User: The target is BEN domain-containing protein 5. What site does this antibody Fv address?

Target: MDKYILDNGKVHLGSGIWVDEEKWHQLQVTQGDSKYTKNLAVMIWGTDVLKNRSVTGVATKKKKDAVPKPPLSPHKLSIVRECLYDRIAQETVDETEIAQRLSKVNKYICEKIMDINKSCKNEERREAKYNLQ

Starting Fv: VH: QVQLVQSGAEVKKPGASVKVSCKAFGYTFTRYYIHWVRQAPGQGLEWVGWINPENGNTNYAQKFQGRVTMTRDTSISTAYMELSRLRSDDTAVYYCARTHGPYFGLLIWGQGTMVTVSS VL: DIQMTQSPSSVSASVGDRVTIACRASESIGSYLNWYQQRPGKAPQLLIYAAKNLRSGVPSRFSGSGSGTDFTLTINSLQPEDFATYYCQQNSNSPSTFGGGTKLEIK

This is the structural model for those sequences.
């Protein structure tokens, strides 16, 4: 299946991964690798899935009793990386710049997951205040 | 160095065919679509079509449908555009250019191939 | 086919001037508009993709704006190397189509 082909209101990102056409178009005007990657991750997985996952599935040893979260699909993660590659490659042919910018994909997704979890905790605290009698 | 290098200039008579080559250097050939764009002397740019080198799929402008054939040889990282039943108004510089797909810009261009069709 | 109308067809300007070039699509193309610069005897060079995103190495005096059907390329503080022909291109619908070009000449 040809990559980036529009069909039935969806855009093919490769390997059978399809996203909403309107959201895809909005993504293309996004500026900066970080925002692009974070928005694309939300498009592919959704916030509900992202908040319950880790990028690699390896629990950090910083916290005692840390429980490993399931990893994000390596297949979908490779699609995010490939889409960012394609966007960077519109801007430059410098292989060093490309490699450096791509090296940050996991960092960006991890930051997005942390932001989602921070937001969820804040909402839970507000709801708890309202629901106390 | 990332570049596209095209075959040399061609002089053809009306009714003949021409096949222009576009050899890719410095990148993974099958990762990028190759577009063909032509420019008649003193005129603007006209899109001819694209080929996906990974699978050989093509998309042609309707004006050229039935006269243009785009192919590739992945073993030598080369794309081809063949235009048949040539007319004098096919006289133009033919460029190949690479992109990641239909929604992307054309970052890297070949140097162009002048095709002259004259009786 | 989507027709792309560029205006003006030519502009006479001085170094340091601000120049705007308009491109209008016959139907909505979202933000899938690219801008190219072409010097005489050379292949076009991509300046801007997706209406407003600059290619790496393009000076910040170039900017793009617009969505839907109306788009603008702006060059702030024109430099001698900017005298060239500029083309817009839609790549939303097949066939991809180019504007007729705008020749930017020294006054």
């Amino acid at each position: 299946m040809d990559k980036y082909i529009l069909d039935n209101g969806k855009v093919h990102l490769g390997s059978g991964i399809w996203v909403d056409e309107e959201k895809w178009h909005q993504l293309q005007v996004t500026q900066g690798d970080s925002k692009y990657t974070k928005n694309l991750a939300v498009m592919i997985w959704g916030t509900d899935v992202l908040k319950n996952r880790s990028v690699t599935g390896v629990a950090t040893k910083k916290k005692k009793d840390a429980v490993p979260k399931p990893p994000l699909s390596p297949h979908k993660l490779s699609i995010v990386r490939e889409c960012l590659y394609d966007r960077i490659a519109q801007e430059t042919v410098d292989e060093t710049e490309i490699a450096q910018r791509l090296s940050k994909v996991n960092k960006y997704i991890c930051e997005k997951i942390m932001d989602i979890n921070k937001s969820c905790k804040n909402e839970e605290r507000r709801e708890a205040k309202y629901n106390l009698q | 160095q990332v570049q596209l290098v095209q075959s040399g200039a061609e002089v053809k008579k009306p009714g003949a065919s021409v096949k222009v080559s576009c050899k890719a250097f410095g990148y993974t050939f099958t990762r990028y679509y190759i577009h063909w764009v032509r420019q008649a002397p003193g005129q603007g740019l006209e899109w001819v079509g694209w080929i996906n080198p990974e699978n050989g799929n093509t998309n042609y402008a309707q004006k050229f449908q039935g006269r243009v054939t785009m192919t590739r040889d992945t073993s030598i990282s080369t794309a081809y555009m063949e235009l048949s039943r040539l007319r004098s108004d096919d006289t133009a510089v033919y460029y190949c250019a690479r992109t990641h797909g239909p929604y992307f810009g054309l970052l890297i261009w070949g140097q162009g191939t002048m095709v002259t069709v004259s009786s | 086919d989507i027709q792309m109308t560029q205006s003006p067809s030519s502009v006479s300007a001085s170094v340091g001037d601000r120049v705007t070039i308009a491109c209008r699509a016959s139907e909505s193309i979202g933000s899938y508009l690219n801008w190219y610069q072409q010097r005489p005897g050379k292949a076009p060079q991509l300046l801007i993709y997706a209406a407003k995103n600059l290619r790496s190495g393009v000076p910040s005096r170039f900017s793009g704006s617009g969505s839907g059907t109306d788009f603008t390329l702006t060059i702030n503080s024109l430099q001698p190397e900017d005298f060239a022909t500029y083309y817009c291109q839609q790549n939303s619908n097949s066939p991809s189509t180019f504007g007729g070009g705008t020749k930017l000449e020294i006054k």

Expert: The site spans the target's N-terminal Asp2, Lys3 and Tyr4, helical His25 and Gln28, and a mostly helical, acidic stretch from Glu82 to Val93. All structures and binding outcomes here are computed predictions, not measurements. Numbering is sequential along each chain; binder residues are marked VH or VL.

User: The first candidate puts tyrosine in place of VH Asn52 and aspartate in place of VH Asn55. Both asparagines hydrogen-bond to target Asp2. What happens?

Expert: Predicted affinity decreases, and no reliable pose emerges. The new carboxylate may repel Asp2, though this pair cannot separate the two effects.

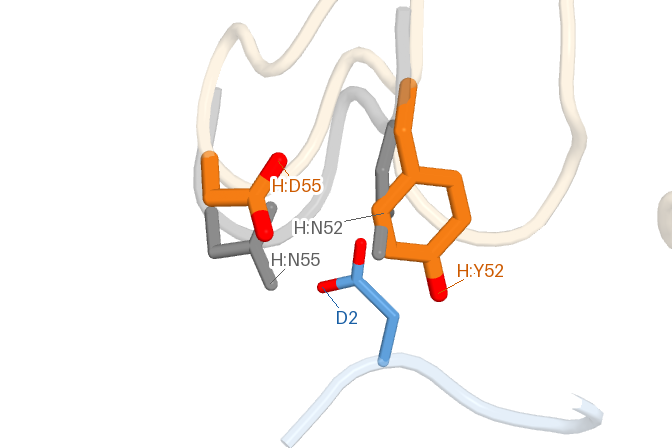
Tyrosine in place of VH Asn52 and aspartate in place of VH Asn55, with old side chains gray, new ones orange and target Asp2 blue. In every panel, a dashed line is a polar contact in that particular model; the description keeps to bonds found in a majority of the models.

User: What about leucine in place of both VH Gly105 and VL Asn53? The glycine's backbone hydrogen-bonds to target Gln90, and the asparagine to target Gln28's backbone.

Expert: Computed binding goes down sharply, leaving the pose uncertain. Leucine may crowd the glycine's position, and its side chain cannot hydrogen-bond as asparagine's can.

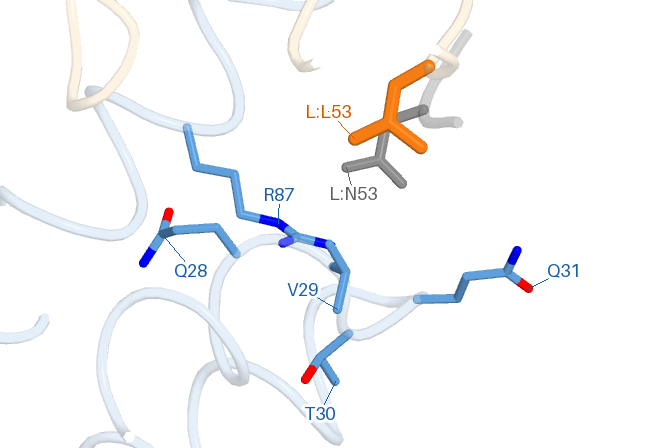
Leucine in place of VL Asn53, near target Gln28 to Gln31.

User: And leucine in place of VH Phe104, which lies against target Tyr4, Asp86 and Gln90?

Expert: This is predicted to destabilize the complex greatly. There is no dependable pose, but the ring probably bridges the target's strand and helix in a way leucine cannot.

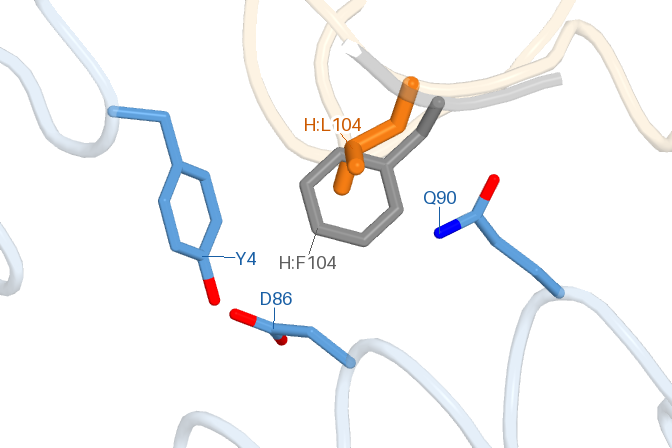
Leucine in place of VH Phe104, with target Tyr4, Asp86 and Gln90.

User: How does glutamine fare in place of VL Asn53, which bonds to target Gln28's backbone?

Expert: Predicted affinity is about unchanged, so the start remains the running best. Glutamine hydrogen-bonds to target Gln31 and Val29's backbone instead, apparently an even trade.

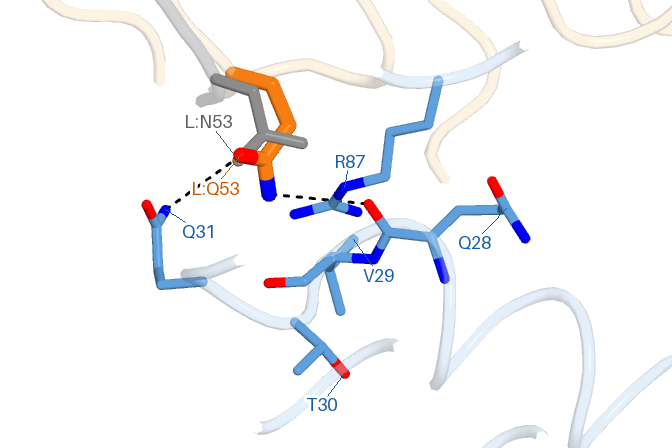
Glutamine in place of VL Asn53, with target Gln28, Val29 and Gln31.

User: Next is phenylalanine in place of VH His100, which touches target Tyr85, Asp86 and Ala89 and hydrogen-bonds to Asp86.

Expert: The predicted effect is positive, and this candidate becomes the running best. The ring meets target Tyr4, Asp86 and Ala89, so nonpolar packing seems to outweigh the lost hydrogen bond.

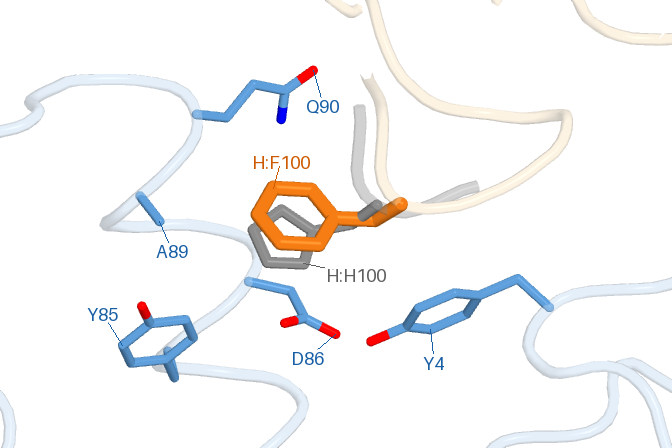
Phenylalanine in place of VH His100, with target Tyr4, Asp86 and Ala89.

User: Now take tryptophan in place of that VH Phe100, plus tyrosine in place of VH Asn52, which bonds to target Asp2.

Expert: Together they are predicted to weaken binding severely, with no trustworthy pose. Tryptophan may be too large for the space.

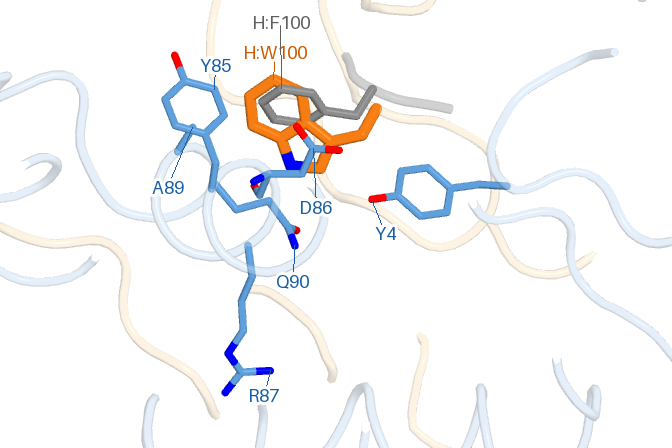
Tryptophan in place of VH Phe100, near target Tyr4, Asp86 and Ala89.

User: What does tyrosine in place of VH Asn52 do alone, at that Asp2 contact?

Expert: Computed binding holds about level, and the replacement is not kept. Packing against Asp2 substitutes for the hydrogen bond. This points to tryptophan as the previous candidate's problem.

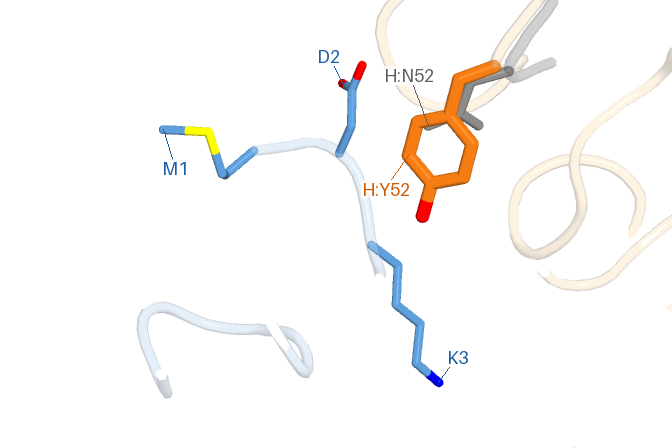
Tyrosine in place of VH Asn52, beside target Met1, Asp2 and Lys3.

User: Consider alanine in place of VH Asn55, another Asp2 partner, with threonine in place of VL Tyr49. That framework tyrosine rests on target Gln90 and Glu91, hydrogen-bonding to the latter.

Expert: Predicted affinity decreases steeply, and the pose is unresolved. Both shorter side chains may fall short of their partners.

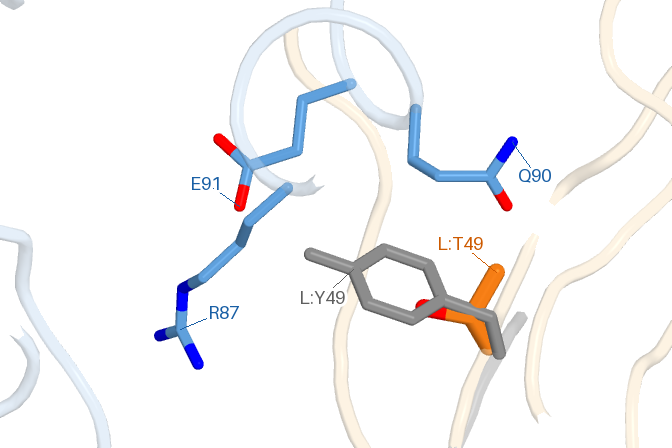
Threonine in place of VL Tyr49, with target Arg87, Gln90 and Glu91.

User: What of methionine in place of VH Phe100 and leucine in place of VH Gly105? The ring touches target Tyr4, Asp86 and Ala89; the glycine bonds to Gln90.

Expert: The predicted effect is strongly negative, without a credible pose. Losing the ring, crowding the glycine's position, or both could be responsible.

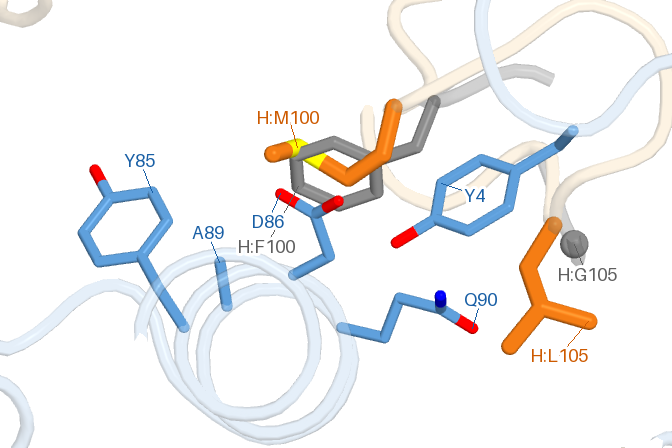
Methionine in place of VH Phe100 and leucine in place of VH Gly105, near target Asp86 and Gln90.

User: And glutamine in place of VH Asn57, which bonds to target Asp2, with valine in place of VL Tyr49, over target Gln90 and Glu91?

Expert: Computed binding goes far down, and no pose is reliable. Losing the tyrosine is a plausible cause, though it is not isolated.

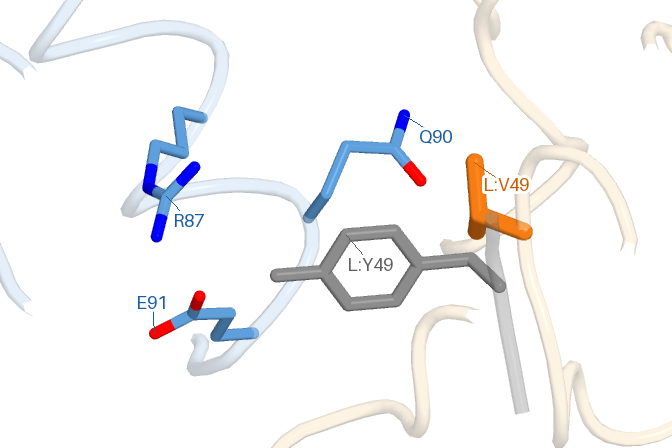
Valine in place of VL Tyr49, with target Arg87, Gln90 and Glu91.

User: How about aspartate in place of VL Ser56, which touches target Glu91 and Thr92 and shares a backbone hydrogen bond with Glu91?

Expert: It is predicted to weaken binding. Those contacts survive, but the carboxylate sits near target Glu97, suggesting repulsion.

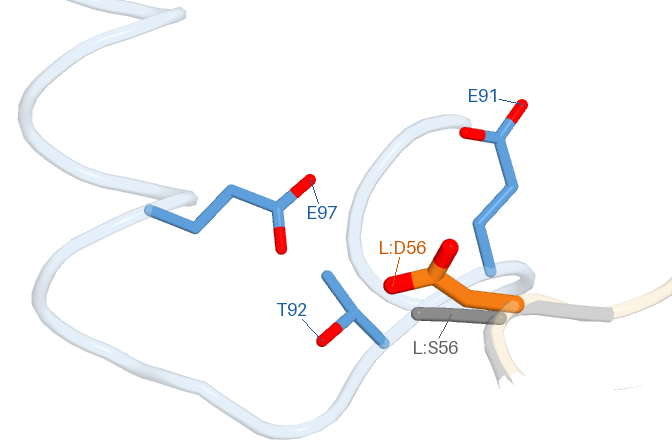
Aspartate in place of VL Ser56, with target Glu91, Thr92 and Glu97.

User: Next comes tyrosine in place of VH Asn52, at target Asp2, with asparagine in place of VH Leu107, which leans on target Gln90.

Expert: Predicted affinity increases greatly, and both replacements join VH Phe100 in the running best. The tyrosine lies against target Asp2 and Lys3, while the asparagine only grazes Gln90. VH Tyr32 gains a hydrogen bond to target Asp86, and VL Tyr49 loses its bond to Glu91. Since the tyrosine alone changes little, the gain likely needs VH Asn107, alone or in combination, perhaps by letting the interface resettle.

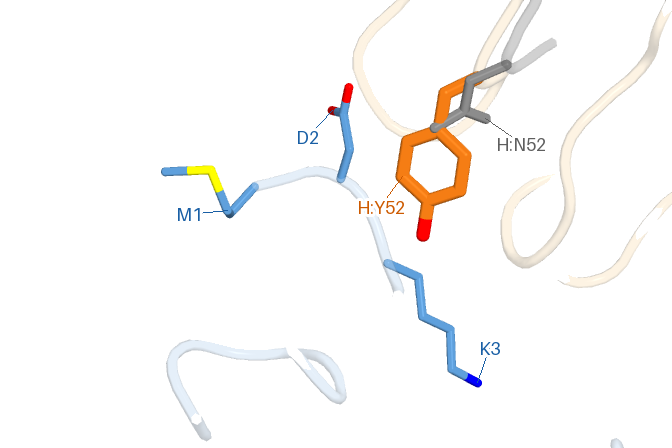
Tyrosine in place of VH Asn52, with target Met1, Asp2 and Lys3.

User: What about tyrosine in place of VH Phe100, which now contacts target Asp86, Ala89 and Gln90?

Expert: That is predicted to destabilize the complex badly. The ring touches target Tyr4, Tyr85, Asp86 and Ala89 but leaves Gln90, and VH Tyr103 loses its Tyr4 contact. Accommodating the hydroxyl may displace the loop, at a cost that new hydrogen bonds elsewhere do not repay.

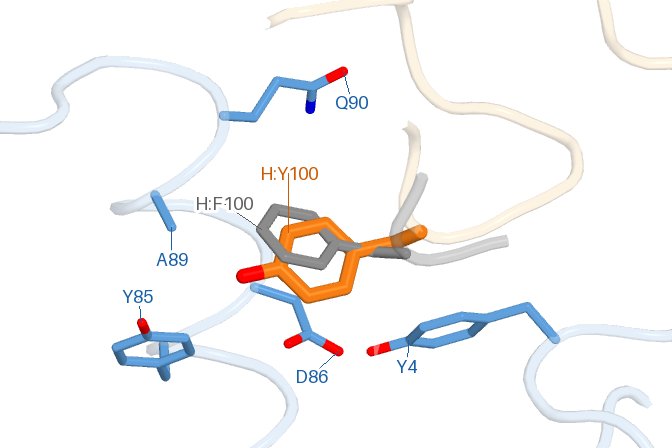
Tyrosine in place of VH Phe100, with target Tyr4, Tyr85, Asp86 and Ala89.

User: And histidine in place of VH Asn57, which touches and hydrogen-bonds to target Asp2?

Expert: The predicted effect is neutral, so the running best stands. Histidine makes the same contacts, which probably explains the tolerance.

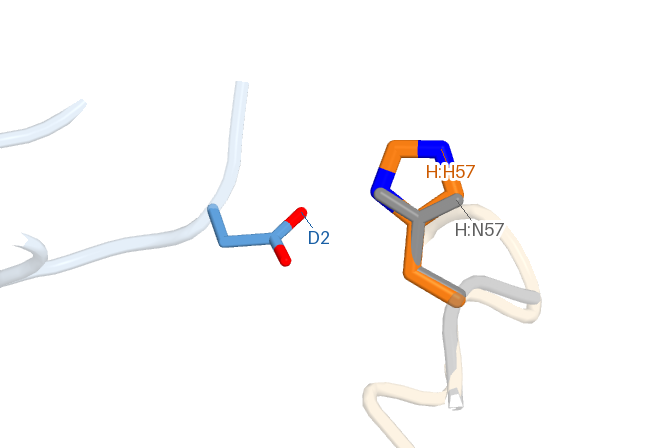
Histidine in place of VH Asn57, beside target Asp2.

User: How does leucine do in place of VH Phe100, against target Asp86, Ala89 and Gln90?

Expert: Computed binding goes down a long way. Leucine retains only Asp86, and VH Tyr32 loses its bond to that residue. Hydrophobicity without the ring's shape appears insufficient.

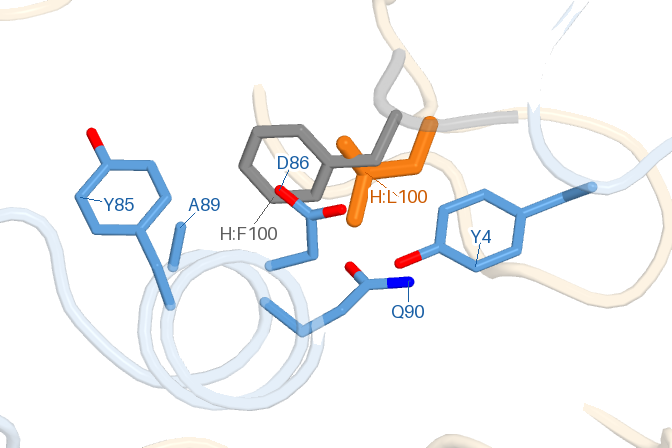
Leucine in place of VH Phe100, with target Asp86, Ala89 and Gln90.

User: Take serine in place of VH Arg31, which touches target Glu82, and glutamine in place of VH Tyr52, which covers target Asp2 and Lys3.

Expert: The pair is predicted to weaken binding greatly. Serine makes no consistent contact, and glutamine reaches only Asp2. Lost packing at either position, or lost positive charge beside the acidic helix, could contribute.

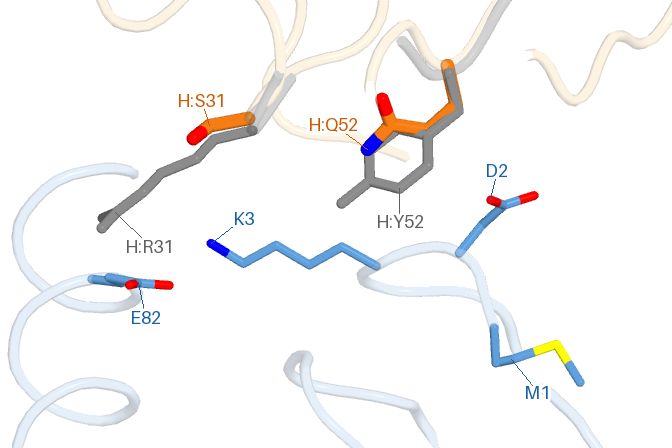
Serine in place of VH Arg31 and glutamine in place of VH Tyr52, with target Asp2, Lys3 and Glu82.

User: What about aspartate in place of VH Phe100, at its patch of target Asp86, Ala89 and Gln90?

Expert: Predicted affinity decreases sharply. The Fv adopts a different pose in which aspartate has no lasting target contact, plausibly through lost packing and repulsion from Asp86.

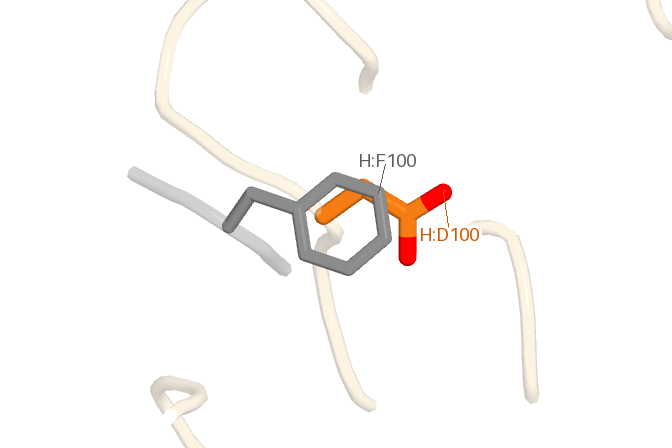
Aspartate in place of VH Phe100, with the old binder overlaid on the new pose and no target residue near enough to draw.

User: Which design is best overall?

Expert: It has tyrosine in place of VH Asn52, phenylalanine in place of VH His100 and asparagine in place of VH Leu107. Its predicted binding is far stronger than the start's, with a confidently modelled interface.

Final Fv: VH: QVQLVQSGAEVKKPGASVKVSCKAFGYTFTRYYIHWVRQAPGQGLEWVGWIYPENGNTNYAQKFQGRVTMTRDTSISTAYMELSRLRSDDTAVYYCARTFGPYFGLNIWGQGTMVTVSS VL: DIQMTQSPSSVSASVGDRVTIACRASESIGSYLNWYQQRPGKAPQLLIYAAKNLRSGVPSRFSGSGSGTDFTLTINSLQPEDFATYYCQQNSNSPSTFGGGTKLEIK

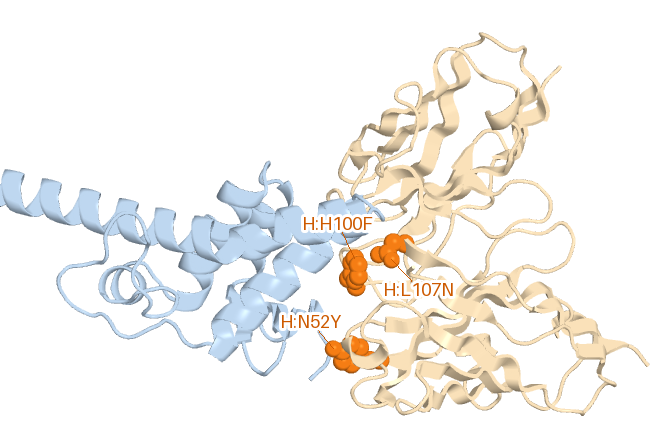
The final complex, with the target pale blue, the binder pale orange and changed side chains as orange spheres.

User: What does this target want from a binder?

Expert: The predictions favor an aromatic core: VH Phe100 and Phe104 against target Asp86 and Gln90, and VH Tyr103 against target Tyr4, Val11, Trp24 and His25. In that loop they favor VH Gly105, whose backbone bonds to Gln90, and small, polar VH Asn107, at least when paired with VH Tyr52.

Around target Asp2, they favor hydrogen-bond donors: VH Asn55, and asparagine or histidine at VH position 57. VH Arg31 and VL Tyr49 appear worth keeping along the acidic helix, though that evidence comes from paired replacements.

They disfavor leucine at VH position 104; tyrosine, leucine, aspartate and probably tryptophan at VH position 100; and added negative charge near target Asp86, Glu97 and probably Asp2.